# Designing a nanobody against a Salmonella integrase/recombinase

Our target was an integrase/recombinase from Salmonella enterica.

Target sequence: MKANPAKGVSAPKAPRHLPKNIDVDDVNRLLDIDLNDPLAVRDRAMLEVMYGAGLRLSELVGLDIKHLDLDTGEVWVMGKGSKERRLPIGRNAVTWIEHWLDLRGLFASDEEALFLSKLGKRIFRA

Starting nanobody: QVQLVESGGGSVQAGGSLRLSCAASGNTSSIYTIGWFRQAPGKEREGVAALRLRHRIPYYADSVKGRFTVSLDNAKNTVYLQMNSLKPEDTALYYCAASLRNSFTLYLDPDFYAYWGQGTQVTVSA

Computed backbone of the complex, before any changes:
């Protein structure tokens, strides 16, 4: 590993505060910087899904890839009594799930869980 | 419109290997998933494997897991089904199919797929 690139390479990250007049394209460019950090992309997708569908953390951790219908913008979760619920997640969540899926293969290829830890297993919830 | 052409079928002794190809042409950028199906005489068509192309996420029927592998050659718009450890029960007409739906929920369901190839015969002798 090279020495900490202090001066010319402050971590390329989103600014602490977005400028007042930043447009959608400028926001997307800032988010593109985050696309180089797979775990940051994962965490953003997790937050968007939790917010969009109103999931508890345990429900989020339990999502498998097969629970995704990105065509309709929904996830399905197992409710009480083994009944599946299909919940809308919104356009932002679909976008960030797609970004995460682009990078997820770096951690595992045969895991069924949607969200993975750094070790390639279902993200923890012990 | 999407056109699919299978190739690579043939006869092989039990325990042998074959690789099937599914060449896609036409509006291939609209394809989310390529699935492989098979139909033996007197039986219903059954799902074998599928590949989500963008993310390279595979799915396999239990009967072929560990023996069959799907892969994509993006430069050639071709999906491969590598079939190892073949059994007489694998004898069938094999089809590839394409889905334009952005969903993970129905990968082995033939109704999920809009475009179909004409099939290639695989025969496995004892």
């Amino acid at each position: 590993m090279k020495a900490n690139p202090a001066k010319g390479v402050s971590a390329p990250k989103a600014p602490r505060h977005l400028p007042k007049n930043i447009d959608v394209d400028d926001v997307n460019r800032l988010l593109d910087i985050d696309l180089n950090d797979p775990l940051a992309v994962r965490d953003r997708a997790m937050l968007e899904v939790m917010y969009g569908a109103g999931l508890r953390l345990s429900e989020l951790v339990g999502l498998d890839i097969k629970h995704l219908d990105l065509d309709t913008g929904e996830v399905w979760v197992m409710g009480k009594g083994s009944k599946e619920r299909r919940l809308p997640i919104g356009r932002n969540a679909v976008t960030w799930i797609e970004h995460w899926l682009d990078l997820r293969g770096l951690f595992a290829s045969d895991e069924e869980a949607l969200f993975l830890s750094k070790l390639g297993k279902r993200i923890f919830r012990a | 419109q999407v056109q699919l052409v299978e190739s690579g079928g043939g006869s092989v002794q039990a325990g042998g290997s074959l690789r099937l190809s599914c060449a896609a042409s036409g509006n291939t950028s609209s394809i989310y998933t390529i699935g492989w199906f098979r139909q033996a005489p007197g039986k219903e068509r059954e799902g074998v494997a599928a590949l989500r192309l963008r993310h390279r996420i595979p799915y396999y029927a239990d009967s072929v897991k560990g023996r069959f592998t799907v892969s994509l050659d993006n430069a050639k718009n071709t999906v491969y089904l590598q079939m190892n450890s073949l059994k007489p029960e694998d004898t069938a007409l094999y089809y590839c199919a394409a889905s334009l739906r952005n969903s993970f929920t129905l990968y082995l369901d033939p109704d999920f797929y809009a475009y179909w190839g004409q099939g290639t015969q695989v025969t496995v002798s004892a």

Every structure and binding effect you will meet here was computed, not measured.

## 1. R54K/S103N/T105S

We began with R54K/S103N/T105S, which came out behind the starting design, our baseline, in the prediction. Binder R54, in CDR2, had formed salt bridges with target E98 and D102, whereas lysine kept only the one to D102. In CDR3, N103 added a hydrogen bond to target D69, but S105 lost threonine's packing against target H67 and W76. Either loss could have outweighed the gain.

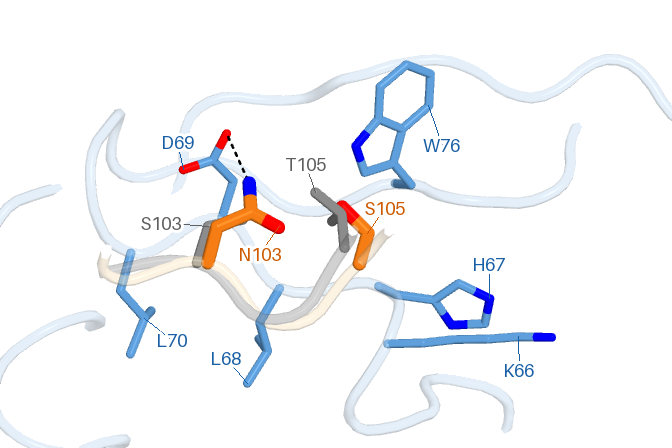
T105S and S103N near target H67, D69 and W76, with old side chains in gray, new ones in orange and target residues in blue. Throughout, dashed lines are the polar contacts of just the one model drawn; the text follows the consensus of the predictions, so the two can differ.

## 2. T28I

The substitution T28I made essentially no difference in silico. Neither threonine nor isoleucine at this CDR1 position held a steady contact with the target, and the baseline stayed.

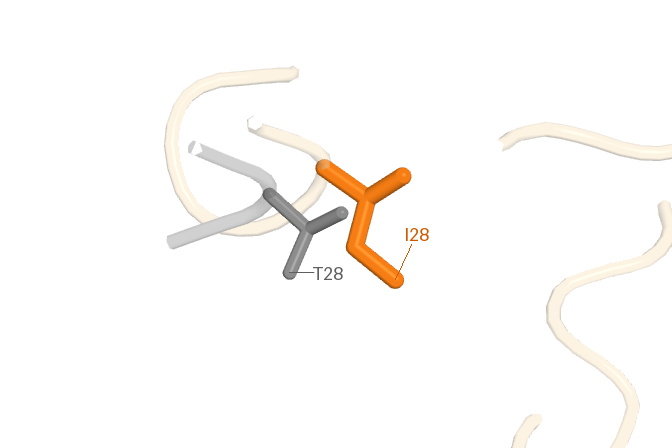
T28I, with no target residue close enough to draw.

## 3. R54K/R101G

R54K/R101G was a poorer predicted binder. Binder position 101, in CDR3, only grazed target D71 before and after, while K54 again lost target E98. Arginine's broad guanidinium group may span two carboxylates better than lysine's single amine, although this mutant did not separate the substitutions.

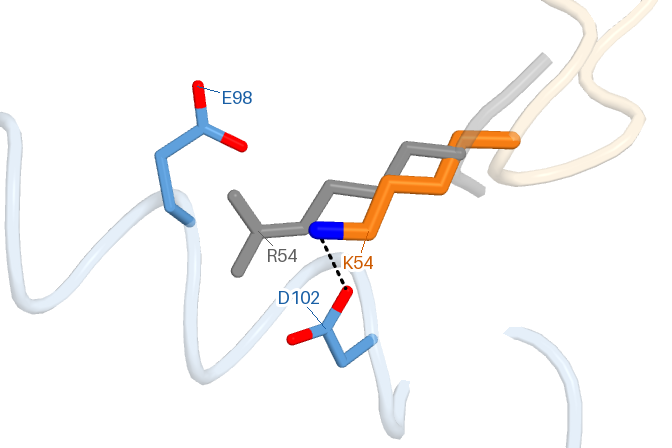
R54K beside target E98 and D102.

## 4. R54K/I57V/N102D

R54K/I57V/N102D was predicted to be severely damaging. No reliable pose emerged, so we can only ask what was at stake. Besides the R54 salt bridges, binder I57 had rested against target I65, and binder N102 had paired its backbone with target L70 and D71 while hydrogen-bonding to target E98. An aspartate among those acidic residues might well be repelled.

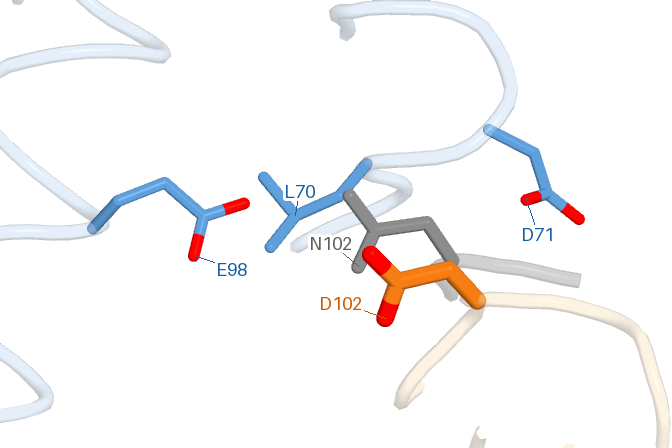
N102D with target L70, D71 and E98.

## 5. R54P/R101T/N102S

R54P/R101T/N102S fell far behind in the prediction and could not be placed with confidence. Proline removed the charge at binder position 54 and would constrain the backbone, threonine removed another positive charge, and serine shortened position 102. Any of these might have contributed.

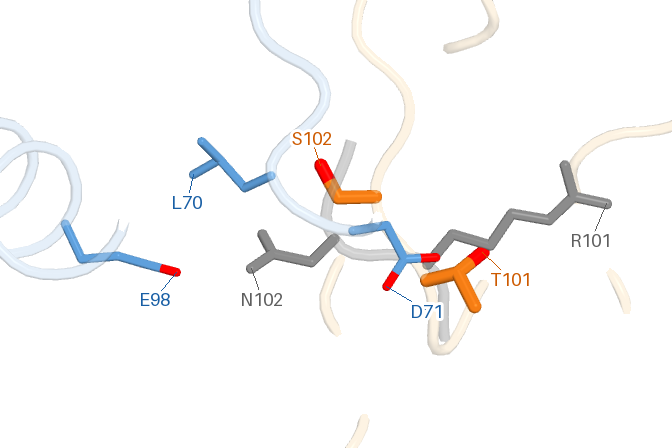
N102S and R101T near target L70, D71 and E98, with the mutant laid onto the baseline's pose.

## 6. Y107R

Y107R outperformed the starting design in silico and became the baseline. This CDR3 tyrosine had made no lasting contact, and the arginine merely brushed target I65 and K66. Extra positive charge may suit a site rich in acidic residues, but such light contacts did not explain the gain.

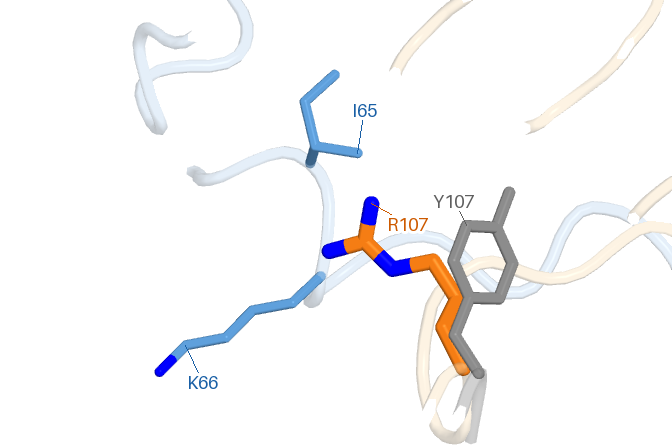
Y107R near target I65 and K66.

## 7. R52H/T105I

With R107 in place, R52H/T105I came out far ahead in the prediction and was carried forward. In the baseline model, binder T105 had leaned on target D69; isoleucine lay against target H67, L68, D69 and W76. A larger, nonpolar side chain plausibly covered that patch better.

Notice that in CDR2, H52 gave up arginine's salt bridge to target E98, while binder H55 gained packing against that glutamate. The bridge was evidently dispensable here, though we cannot divide the credit between the substitutions.

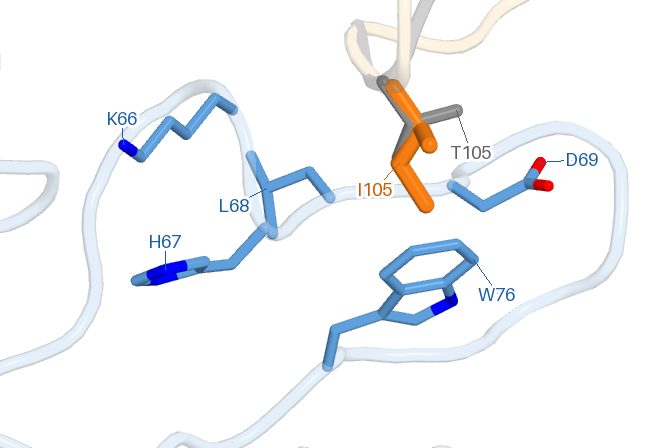
T105I among target H67, L68, D69 and W76.

## 8. R101Q/F104L/I105V

R101Q/F104L/I105V underperformed the new baseline in silico. Binder Q101 gained packing against target D71, and V105 kept isoleucine's partners. Now consider binder F104, which had nestled against target I65, L68 and L101. Leucine preserved its backbone hydrogen bond to target L68 but no longer reached L101. That shorter reach was a plausible cause, though it was not tested alone.

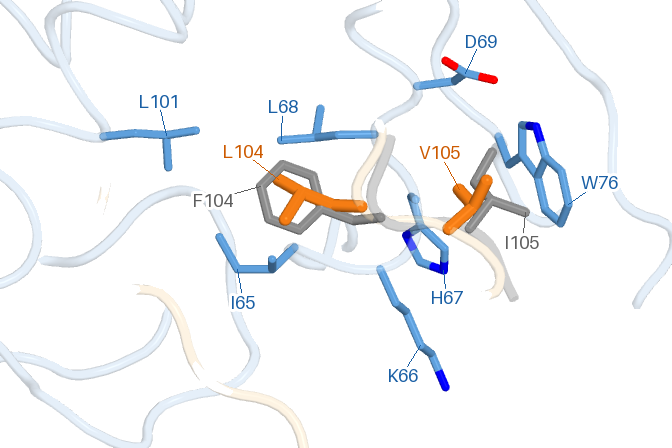
I105V and F104L with target I65, L68, W76 and L101.

## 9. A114D

A114D was predicted to be tolerated, with no advantage over the baseline. This CDR3 position had no steady target contact with either residue, which may be why the added charge mattered little.

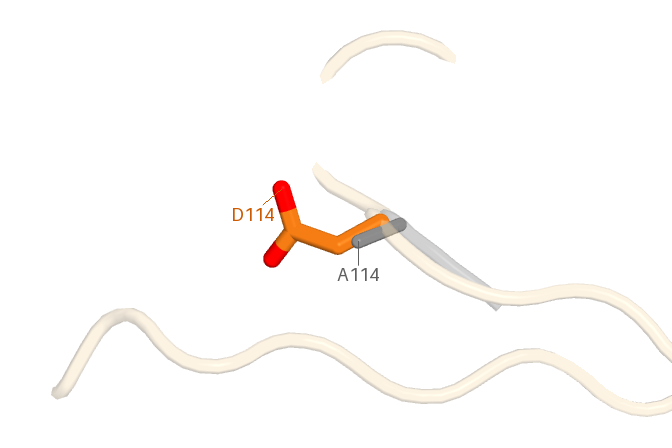
A114D, with no target residue within drawing range.

## 10. R54N/S103H/F104K

R54N/S103H/F104K gave a much poorer predicted binder, with no trustworthy pose. Asparagine could not replace the R54 salt bridges, histidine added bulk where binder S103 had met target D69, and lysine put a charge where F104 had occupied a hydrophobic patch. Disturbing charged and nonpolar contacts together was probably too much.

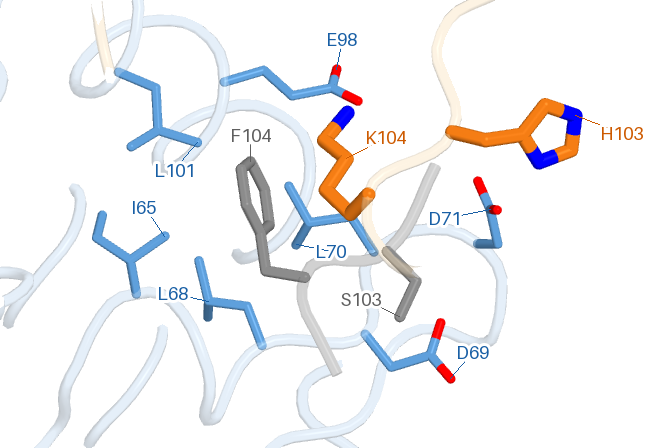
F104K and S103H near target I65, L68, D69 and L101.

## 11. T28I

T28I, now made on the updated baseline, came out about level in the prediction. Binder position 28 still did not engage the target, and the substitution was not kept.

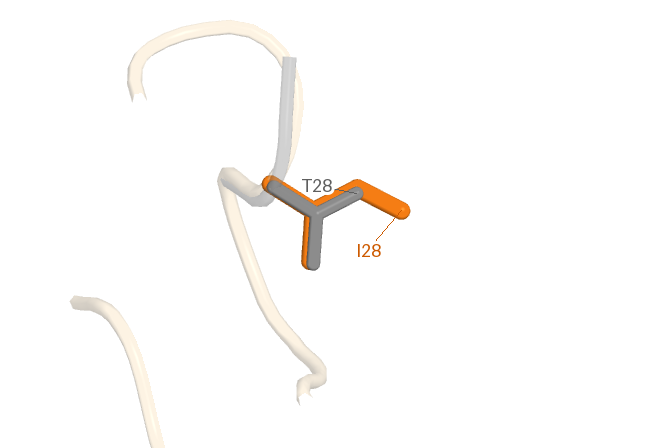
T28I, without any target residue near enough to show.

## 12. T28I/A114D

The combination T28I/A114D was predicted to be neutral. Neither binder position found a steady partner on the target, so pairing them revealed no hidden benefit, and the baseline stood.

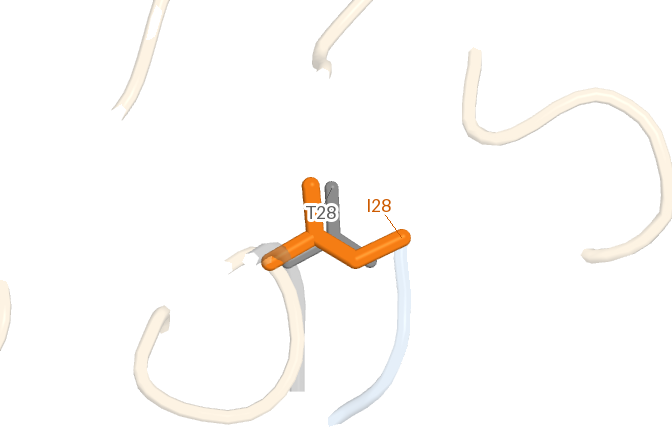
T28I in the double mutant, with no target residue close enough to appear.

## 13. I105V

On its own, I105V was predicted to be tolerated, and the baseline kept isoleucine. Valine retained target H67 and W76 but lost L68 and D69, while binder L106 picked up contact with target W76. Either branched, nonpolar residue seemed to serve, which suggests that the setback in mutant 8 involved F104L or R101Q.

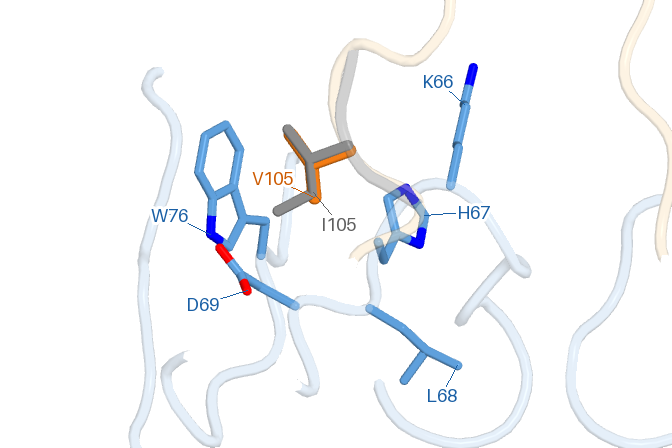
I105V beside target H67, L68, D69 and W76.

## 14. T28I/L106R/F112N

T28I/L106R/F112N was predicted to be advantageous, and all three substitutions entered the baseline. Binder positions 28 and 112 made no stable target contact before or after. L106 had made none either, but R106 settled against target W76, and binder R101 gained packing and a salt bridge with target D71. Arginine often lies favorably against aromatic rings, so L106R is a tempting explanation, but no mutant isolated it.

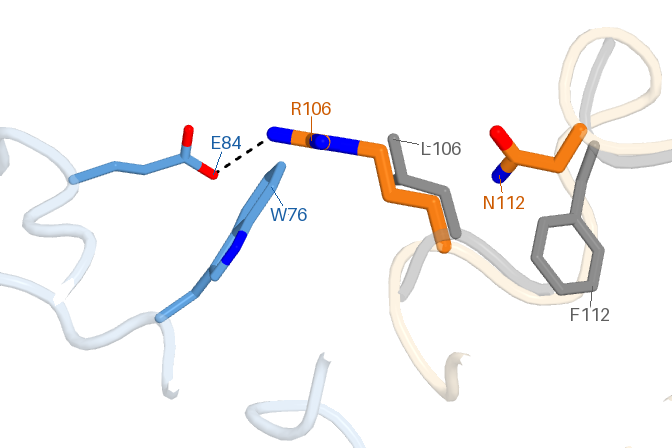
L106R and F112N with target W76 and E84.

## 15. H55E

H55E came out behind in the prediction. This CDR2 histidine had hydrogen-bonded to E98 and D102 on a target helix. Glutamate still touched target L101 and bonded to the backbone of target D102, but brought a negative charge close to that aspartate. Its neighbors suffered too: binder R54 lost target E98, and binder I57 lost target L101. Charge repulsion probably unsettled the loop.

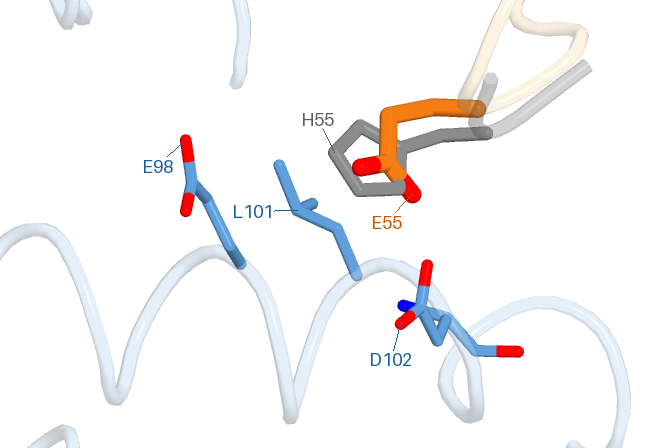
H55E facing target E98, L101 and D102.

## 16. R54K/R101P/R106S

R54K/R101P/R106S underperformed heavily in silico, and its pose was uncertain. Think of what these binder arginines had been doing: R54 bridged target E98 and D102, R101 bridged target D69 and D71, and R106 lay on target W76. All those contacts were at risk, and proline may also have distorted CDR3.

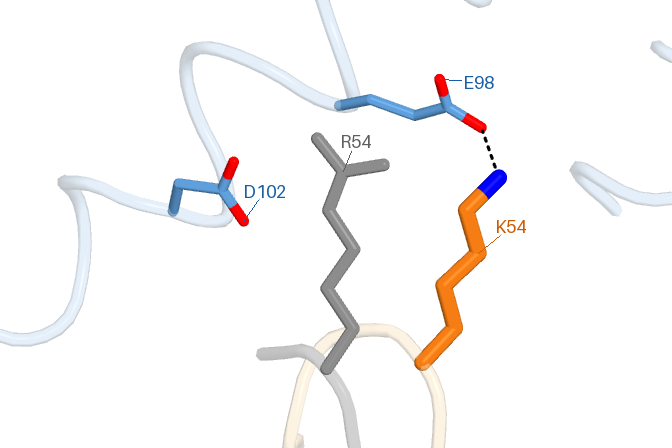
R54K with target E98 and D102.

## 17. I57Y/I105F

I57Y/I105F was a poorer predicted binder than the baseline. Binder Y57 kept target I65 but lost L101. Binder F105 made a backbone hydrogen bond to target L68, yet packed only against W76, which binder R106 no longer contacted. Despite some new packing elsewhere, one or both aromatic rings may have fitted less well than isoleucine.

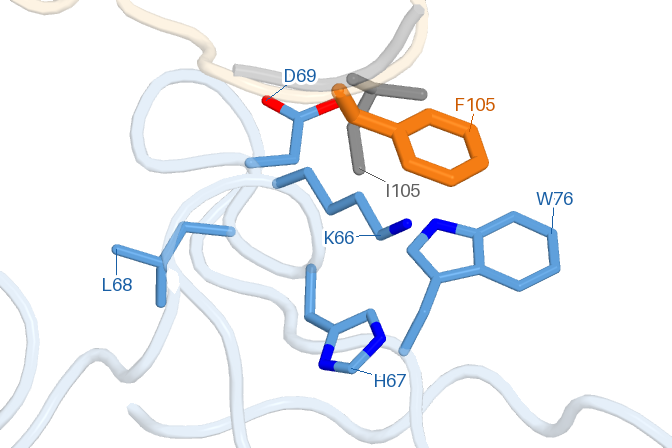
I105F near target H67, L68, D69 and W76.

## What this target wants from a binder

The best design overall was mutant 14, carrying T28I/R52H/T105I/L106R/Y107R/F112N. It came out far ahead of the start in the prediction, with a confidently modelled interface.

Final sequence: QVQLVESGGGSVQAGGSLRLSCAASGNISSIYTIGWFRQAPGKEREGVAALHLRHRIPYYADSVKGRFTVSLDNAKNTVYLQMNSLKPEDTALYYCAASLRNSFIRRLDPDNYAYWGQGTQVTVSA

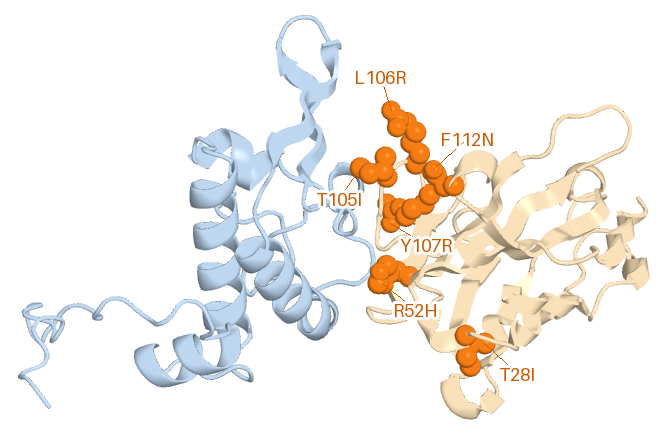
The final complex, with the target in pale blue, the binder in pale orange and side chains that differ from the start as orange spheres.

So what should you take home? In CDR2, the predictions favored binder R54 and H55, offering positive charge and hydrogen bonds to target E98 and D102, with binder I57 against target I65 and L101. Every mutant that replaced R54 fell behind, although each carried other substitutions too.

In CDR3, they favored backbone pairing with the target's loop through binder N102 and F104, with the phenylalanine ring reaching target I65, L68 and L101. Position 105 did well with isoleucine or valine. Around this core, binder R101 and the small S103 met the loop's acidic residues, and R106 lay against target W76. R107 improved the prediction for reasons the contacts left open.

The predictions argued against negative charge at binder position 55. Less directly, since these came in combinations, they disfavored aspartate at 102, leucine or lysine at 104, proline at 54 or 101, and aromatic bulk at 57 and 105.